The target is a DUF6197 family protein from Mycobacteroides chelonae, possibly a single domain of it.

Target sequence: MSEKTVVEILEGGLDYLRKNGWRRGDFGYENPGDTCKAFALGAIYAAGEVPAGNFWGSPINIRSAVHCLNDELPSNAHGSVTYFNDAIAKRRRDVERVFARAIKKAKLDAAESATQTVEAA

Starting minibinder sequence: HLFKSRAMKEAYAFAIGYVYRNKLDITPDELEKVMLKLYKEAKKDGEAMIYLPEKGLAIAMKVDKNGEVKLTLADDPKKLPKGYKLVDFKFN

In silico complex, binder last:
């Protein structure tokens, strides 16, 4: 089982929201295999196939995917996708646009890392 | 915003989520000040804790040699990891 990349996790999270639905609050995805509605961070845990709730114990690429989302938020979200999802977003499309921006940024970052690897070889 | 490192941005985002979900009476600006002090002390000593009884908030931070941050929040310092040094903090 290969670890998923940041891009794969972000794309998987967006796909999860589209297939299973979006919600606010603490309820949603808890464990691998769940198909219930999830908030943005729950969708990221689902895409990474890890249990929800243990952010600091999560694989680095899951934490990096969350960081990418946090960086794409409007200023009134204070850098927190949890706060954005629950207090600011009015509908799933608002969250999907944050995912789309984060995916674009993560693809650019992956391209830069690939250039570094080629140069080192 | 005030935090430039990815690690501190992650920690702040986590803390904002905690404050919102627990309906704590602490503003984002106040939380920034608390976390800045916490980071300065934890970077120096490896770990630090601040307790704000008036806010119902206890925050413990660990910072390793690589700059990685781990944050634990609770309503009572007894629920935080043991051995963290308590840091005095007051709002202006």
């Amino acid at each position: 089982m290969s670890e998923k990349t940041v891009v794969e996790i972000l794309e998987g999270g967006l796909d999860y929201l589209r297939k299973n639905g979006w919600r606010r609050g603490d309820f949603g995805y808890e464990n691998p295999g769940d198909t219930c509605k999830a908030f943005a961070l729950g969708a990221i845990y689902a895409a990474g196939e890890v249990p929800a709730g243990n952010f600091w114990g999560s694989p680095i690429n899951i934490r990096s995917a969350v960081h990418c989302l946090n960086d794409e938020l409007p200023s009134n979200a204070h850098g927190s996708v949890t706060y954005f999802n629950d207090a600011i977003a009015k509908r799933r499309r608002d969250v999907e646009r944050v995912f789309a921006r984060a995916i674009k940024k993560a693809k650019l970052d992956a391209a830069e890392s690939a250039t570094q690897t080629v140069e080192a070889a | 915003h005030l935090f430039k490192s990815r690690a501190m941005k992650e920690a702040y985002a986590f803390a904002i989520g905690y404050v919102y979900r627990n309906k704590l009476d602490i503003t984002p600006d106040e939380l920034e000040k608390v976390m800045l002090k916490l980071y300065k002390e934890a970077k120096k000593d490896g770990e630090a804790m601040i307790y704000l009884p008036e806010k119902g908030l206890a925050i413990a931070m660990k910072v390793d040699k690589n700059g990685e941050v781990k944050l634990t929040l609770a309503d009572d310092p007894k629920k935080l990891p043991k051995g963290y040094k308590l840091v005095d903090f007051k709002f202006n």

Every structure and outcome described here is a computational prediction, and none has been confirmed by experiment.

## Mutant 1: Position 13

The first swap is alanine 13 to aspartate, in the binder's first helix. The alanine rests against the target's Ser80 and hydrogen-bonds to it through the backbone. The swap is predicted to impair binding severely, so the starting design remains the baseline. The mutant cannot be placed reliably on the target. A likely reason is that this close approach leaves little room for a larger, charged group that needs water around it.

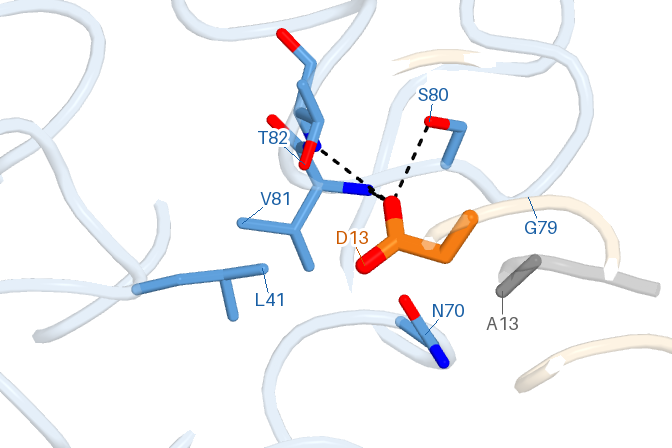
Alanine 13 to aspartate near the target's Gly79, Ser80 and Thr82, with the old side chain gray, the new one orange and target residues blue. Each close-up shows one of several predicted models, with close polar atoms joined by dashes; the text goes by what most predictions agree on, which may be fewer bonds.

## Mutant 2: Position 14

Phenylalanine 14 to tyrosine alters a first-helix ring that lies against the target's Phe55 and Trp56. The change is computed to be favorable and enters the baseline. Tyr14 keeps both aromatic partners. Its hydroxyl may suit a partly exposed edge of this patch, but no new contact accounts for the gain.

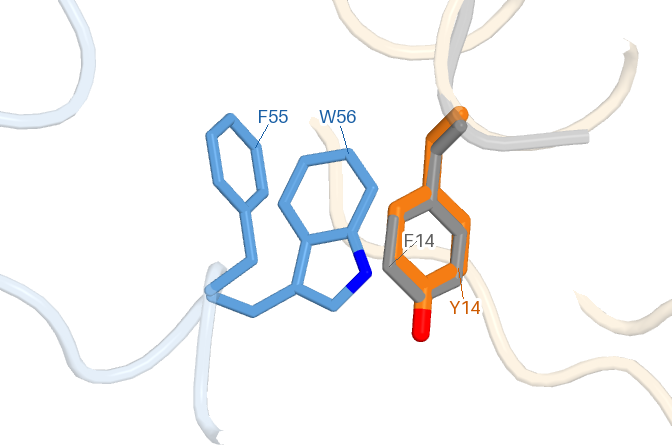
Phenylalanine 14 to tyrosine beside the target's Phe55 and Trp56.

## Mutant 3: Position 69

In the binder's third strand, the swap is valine 69 to glutamate. The valine only grazes the target's Trp56 and Arg63. This mutant is predicted to impair binding and is set aside. It has no dependable binding mode to inspect, though replacing a branched, strand-favoring residue with a charged one may disturb the binder's own packing.

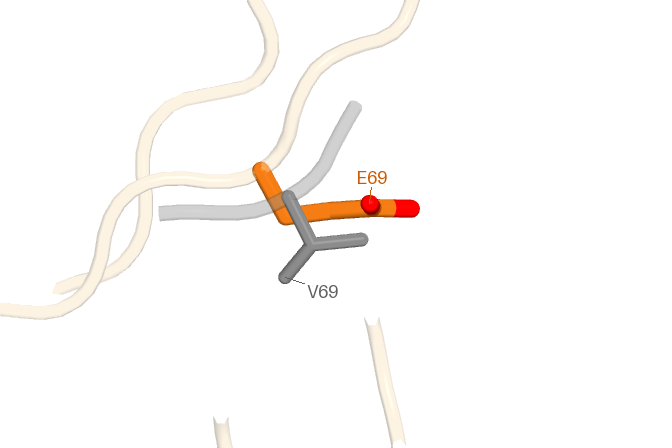
Valine 69 to glutamate, with no target residue near enough to draw.

## Mutant 4: Position 17

Glycine 17 to alanine adds a methyl group to the first helix, where the glycine scarcely reaches the target's Ser80 and Thr82. The swap is predicted to improve binding greatly, and the baseline takes it up. Ala17 now sits against the target's Thr82, although the binder's Ala13 loses its backbone hydrogen bond to Ser80. The methyl probably fills a small gap, and alanine also favors a helix more than glycine does.

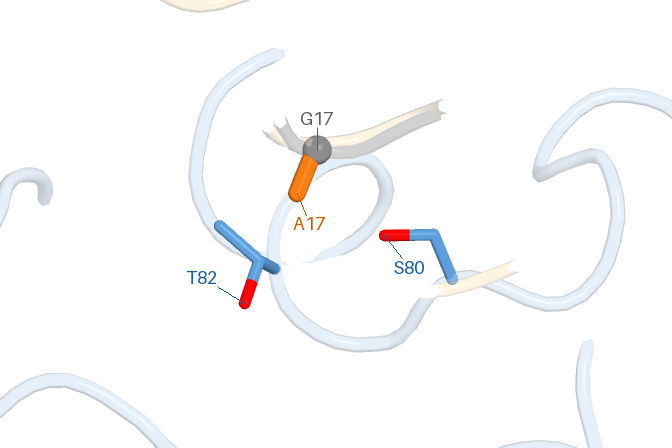
Glycine 17 to alanine next to the target's Ser80 and Thr82.

## Mutant 5: Position 6

Early in the first helix, the swap is arginine 6 to lysine. The arginine hydrogen-bonds to the target's Ser64 and lies along Ser64 and His67. The result is computed to be strongly unfavorable, and Arg6 stays. No trustworthy arrangement of the complex emerges. Since lysine preserves the charge, the loss may reflect arginine's longer reach and flat guanidinium group, which is well suited to lying against a histidine ring.

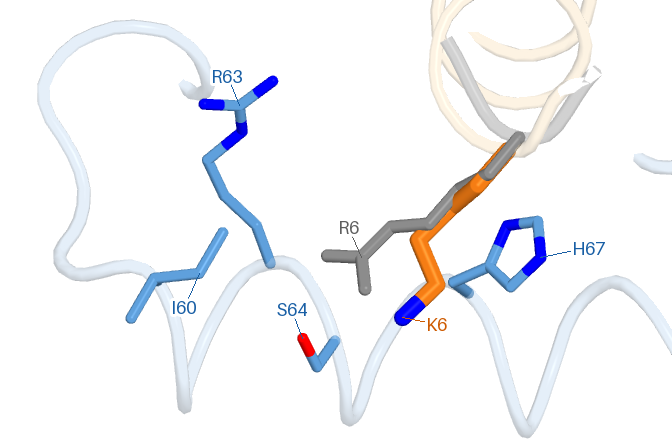
Arginine 6 to lysine near the target's Arg63, Ser64 and His67.

## Mutant 6: Position 24

Leucine 24 to lysine changes a binder loop residue that has no lasting contact with the target. It is predicted to improve binding, and the mutant becomes the baseline. Lys24 also stays clear of the target, but the binder's Arg21 gains a contact with the target's Thr82. The benefit seems indirect, perhaps arising from a loop that settles differently with a polar side chain.

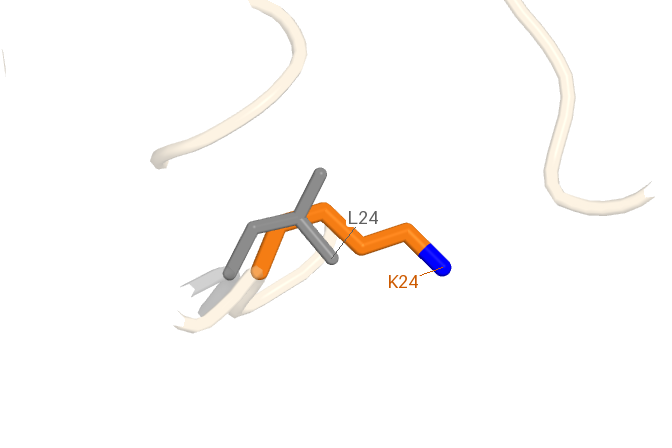
Leucine 24 to lysine, with no target residue in range.

## Mutant 7: Position 69

Valine 69 to isoleucine enlarges the strand residue that brushes the target's Trp56 and Arg63. The swap is computed to be neutral, and the baseline keeps valine. Isoleucine touches the same pair just as lightly. Together with the glutamate result, this suggests that a branched hydrophobic residue suits the position, while one more carbon adds nothing.

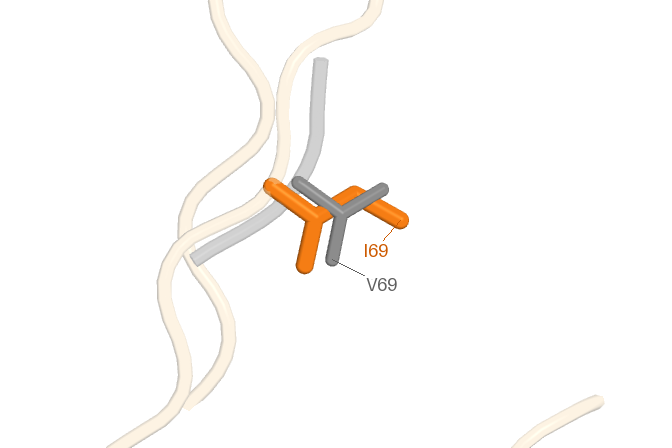
Valine 69 to isoleucine, with no target residue close enough to appear.

## Mutant 8: Position 21

Arginine 21 to alanine shortens a first-helix side chain with several partners on the target. The arginine forms a salt bridge with Asp86, hydrogen-bonds to the backbone of Gly25, and presses against Phe39 and Thr82. The swap is predicted to impair binding greatly and is discarded. Ala21 makes no consistent contact, presumably because a methyl group can neither span the distance nor pair with the acid.

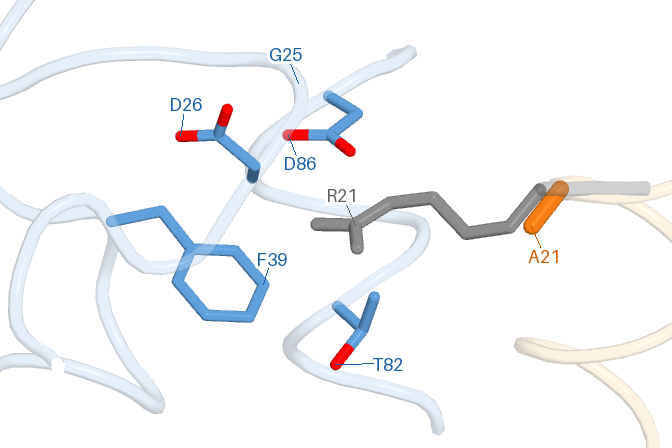
Arginine 21 to alanine facing the target's Gly25, Asp26, Phe39, Thr82 and Asp86.

## Mutant 9: Positions 21 and 69

This mutant combines arginine 21 to leucine with valine 69 to tyrosine. The arginine engages the target's Gly25, Phe39, Thr82 and Asp86, while the valine skims Trp56 and Arg63. The pair is computed to be highly unfavorable, and neither swap is kept. Leu21 retains only the Thr82 contact, and Tyr69 just reaches Trp56. Losing the arginine's polar interactions is a plausible cause, but the tyrosine may contribute too.

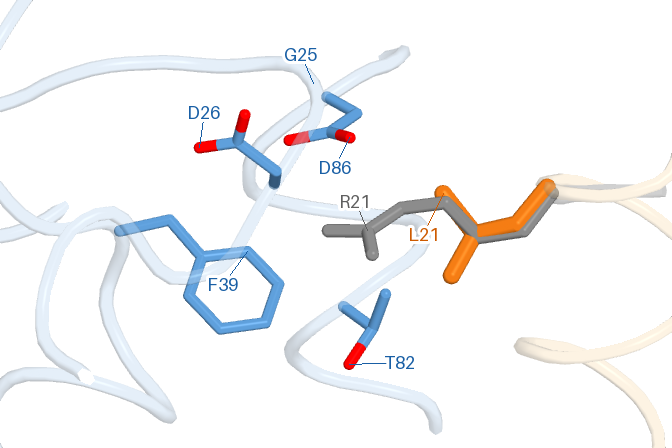
Arginine 21 to leucine near the target's Gly25, Phe39, Thr82 and Asp86.

## Mutant 10: Position 21

Arginine 21 to tyrosine places a polar aromatic residue where the arginine meets the target's Gly25, Phe39, Thr82 and Asp86. It is predicted to impair binding, though less than alanine does, and the baseline stands. Tyr21 lies against Thr82 and Asp86 and hydrogen-bonds to the latter. That neutral bond seems only a partial substitute for the salt bridge and the lost contacts with Gly25 and Phe39.

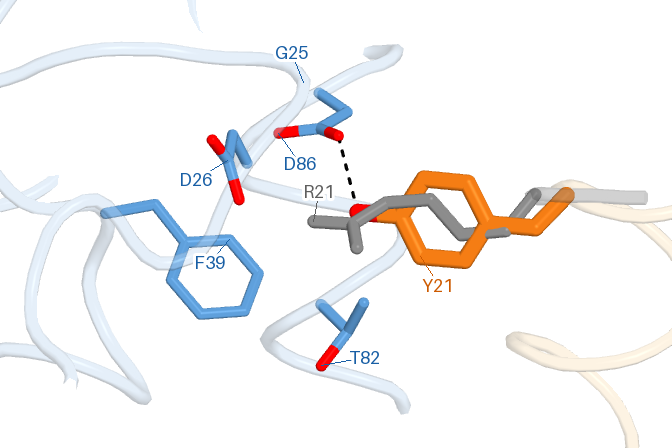
Arginine 21 to tyrosine among the target's Gly25, Phe39, Thr82 and Asp86.

## Mutant 11: Position 70

Lysine 70 to glutamate reverses a charge on the binder's third strand, where the lysine leans on the target's Trp56. Predicted binding is essentially unchanged, and the swap is not adopted. Glu70 still leans on Trp56, while the binder's Arg21 loses its contact with Thr82. The tryptophan probably uses the aliphatic stem that both side chains share, with little regard for the charge at the tip.

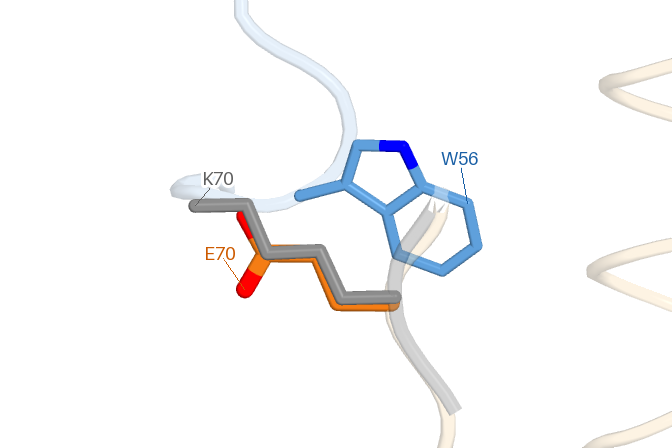
Lysine 70 to glutamate beside the target's Trp56.

## Mutant 12: Position 71

On the same strand, the swap is leucine 71 to histidine. The leucine nestles against the target's Trp56 and makes a backbone hydrogen bond to it. The mutant is computed to be very unfavorable, so Leu71 remains. His71 still touches Trp56, but the hydrogen bond is gone. A flat, polar ring may fit less well than leucine and shift the backbone out of position.

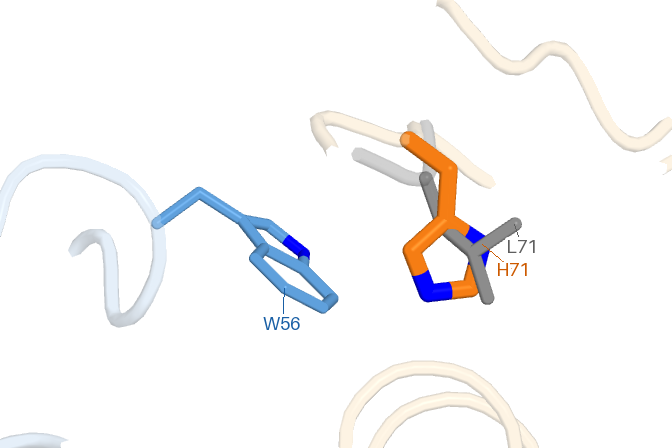
Leucine 71 to histidine against the target's Trp56.

## Mutant 13: Positions 54 and 70

Glutamate 54 to lysine accompanies lysine 70 to glutamate. Glu54 occupies a binder loop without regular target contact, and Lys70 rests on the target's Trp56. Together the swaps are computed to be neutral, and the baseline is unaltered. Lys54 finds no partner, Glu70 keeps the Trp56 contact, and the binder's Arg21 loses its hydrogen bond to the target's Gly25. Because Glu70 alone is also neutral, the loop swap appears to matter little.

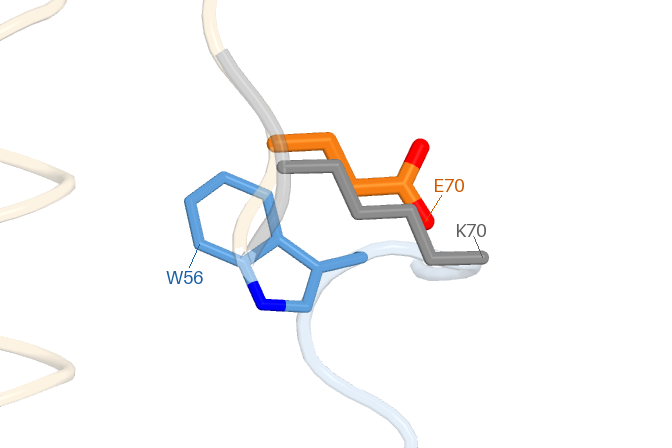
Lysine 70 to glutamate in the double mutant, shown with the target's Trp56.

## Mutant 14: Position 10

Glutamate 10 to tyrosine replaces a first-helix residue that lies against the target's Phe55 and Trp56 and forms a salt bridge with Arg63. The swap is predicted to impair binding sharply and is dropped. The mutant's placement on the target is too uncertain to assign contacts. Tyrosine cannot supply the negative charge that complements Arg63, and its ring may also crowd the site.

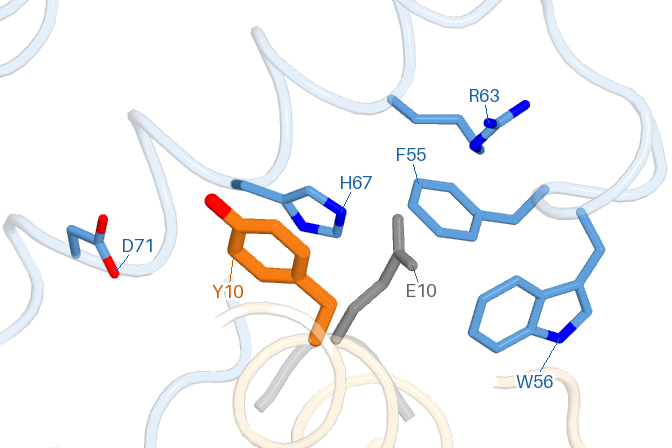
Glutamate 10 to tyrosine near the target's Phe55, Trp56, Arg63 and His67.

## Mutant 15: Positions 10 and 70

Here glutamate 10 to alanine is paired with lysine 70 to phenylalanine. Both original residues touch the target's Trp56, and the glutamate also meets Phe55 and Arg63. The combination is computed to be strongly unfavorable and is not carried forward.

Ala10 touches only Phe55, and Phe70 has no persistent contact. The binder also loses the contacts of Tyr14 with Phe55 and of Arg21 with Thr82, along with Leu71's backbone bond to Trp56. A new salt bridge from its Arg6 to the target's Asp71 and a restored backbone bond from Ala13 to Ser80 do not compensate. Removal of the Arg63 salt bridge would fit both this result and that of Tyr10, but the two swaps' effects cannot be separated.

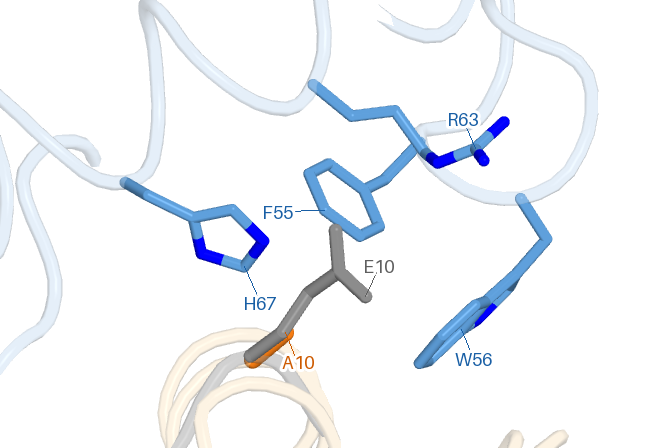
Glutamate 10 to alanine beside the target's Phe55, Trp56, Arg63 and His67.

## Mutant 16: Positions 1 and 29

Histidine 1 to glutamine, at the binder's amino terminus, comes with aspartate 29 to lysine, in its second helix. Neither original residue contacts the target consistently. The pair is predicted to improve binding, and both swaps join the baseline. Neither new residue has a stable partner on the target, and the binder's Arg21 loses its hydrogen bond to Gly25. The contacts do not explain the gain, and neither swap can be credited alone.

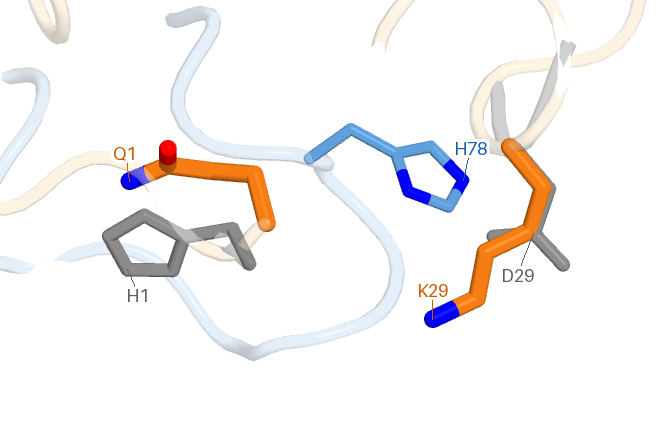
Histidine 1 to glutamine and aspartate 29 to lysine, shown with the target's His78.

## The resulting design and the target's preferences

Mutant 16 is the best design overall, with a confidently modelled interface and far better predicted binding than the start. It carries Gln1, Tyr14, Ala17, Lys24 and Lys29.

Final minibinder sequence: QLFKSRAMKEAYAYAIAYVYRNKKDITPKELEKVMLKLYKEAKKDGEAMIYLPEKGLAIAMKVDKNGEVKLTLADDPKKLPKGYKLVDFKFN

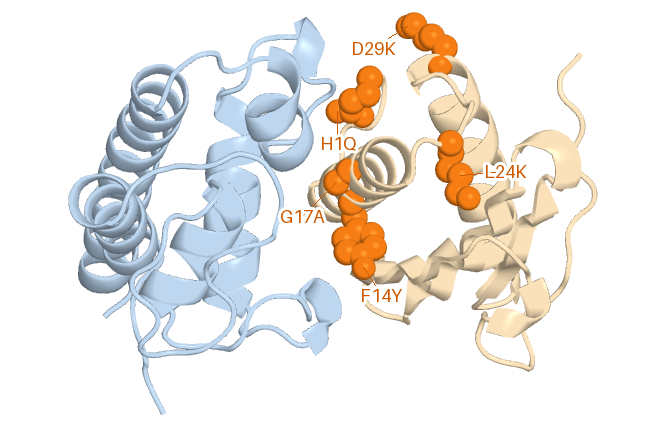
The whole final complex, with the target pale blue, the binder pale orange and the side chains that differ from the start as orange spheres.

The predictions favor a binder whose first helix carries most of the interface, with two charged anchors. Glu10 pairs with the target's Arg63, while Arg21 pairs with Asp86 and, in the final model, Asp26. Arginine is also preferred to lysine at binder position 6, against the target's His67, even though it ends up near the like charge of Arg63 and without its Ser64 bond.

Where the helix passes the target's Ser80 and Thr82, alanine suits positions 13 and 17. The target's Phe55 and Trp56 favor tyrosine over phenylalanine at binder position 14, and Trp56 favors leucine over histidine at 71. Binder position 69 accepts valine or isoleucine, and 70 accepts lysine or glutamate. The binder's Lys9, Tyr12, Ile16, Tyr20 and Pro28 complete the interface around the target's His67, His78 and Tyr83, but their preferences are untested.

Polar swaps away from the interface can help, for less certain reasons. The predictions argue against acidic residues at binder positions 13 and 69, glycine at 17, histidine at 71, and giving up Arg6, Glu10 or Arg21.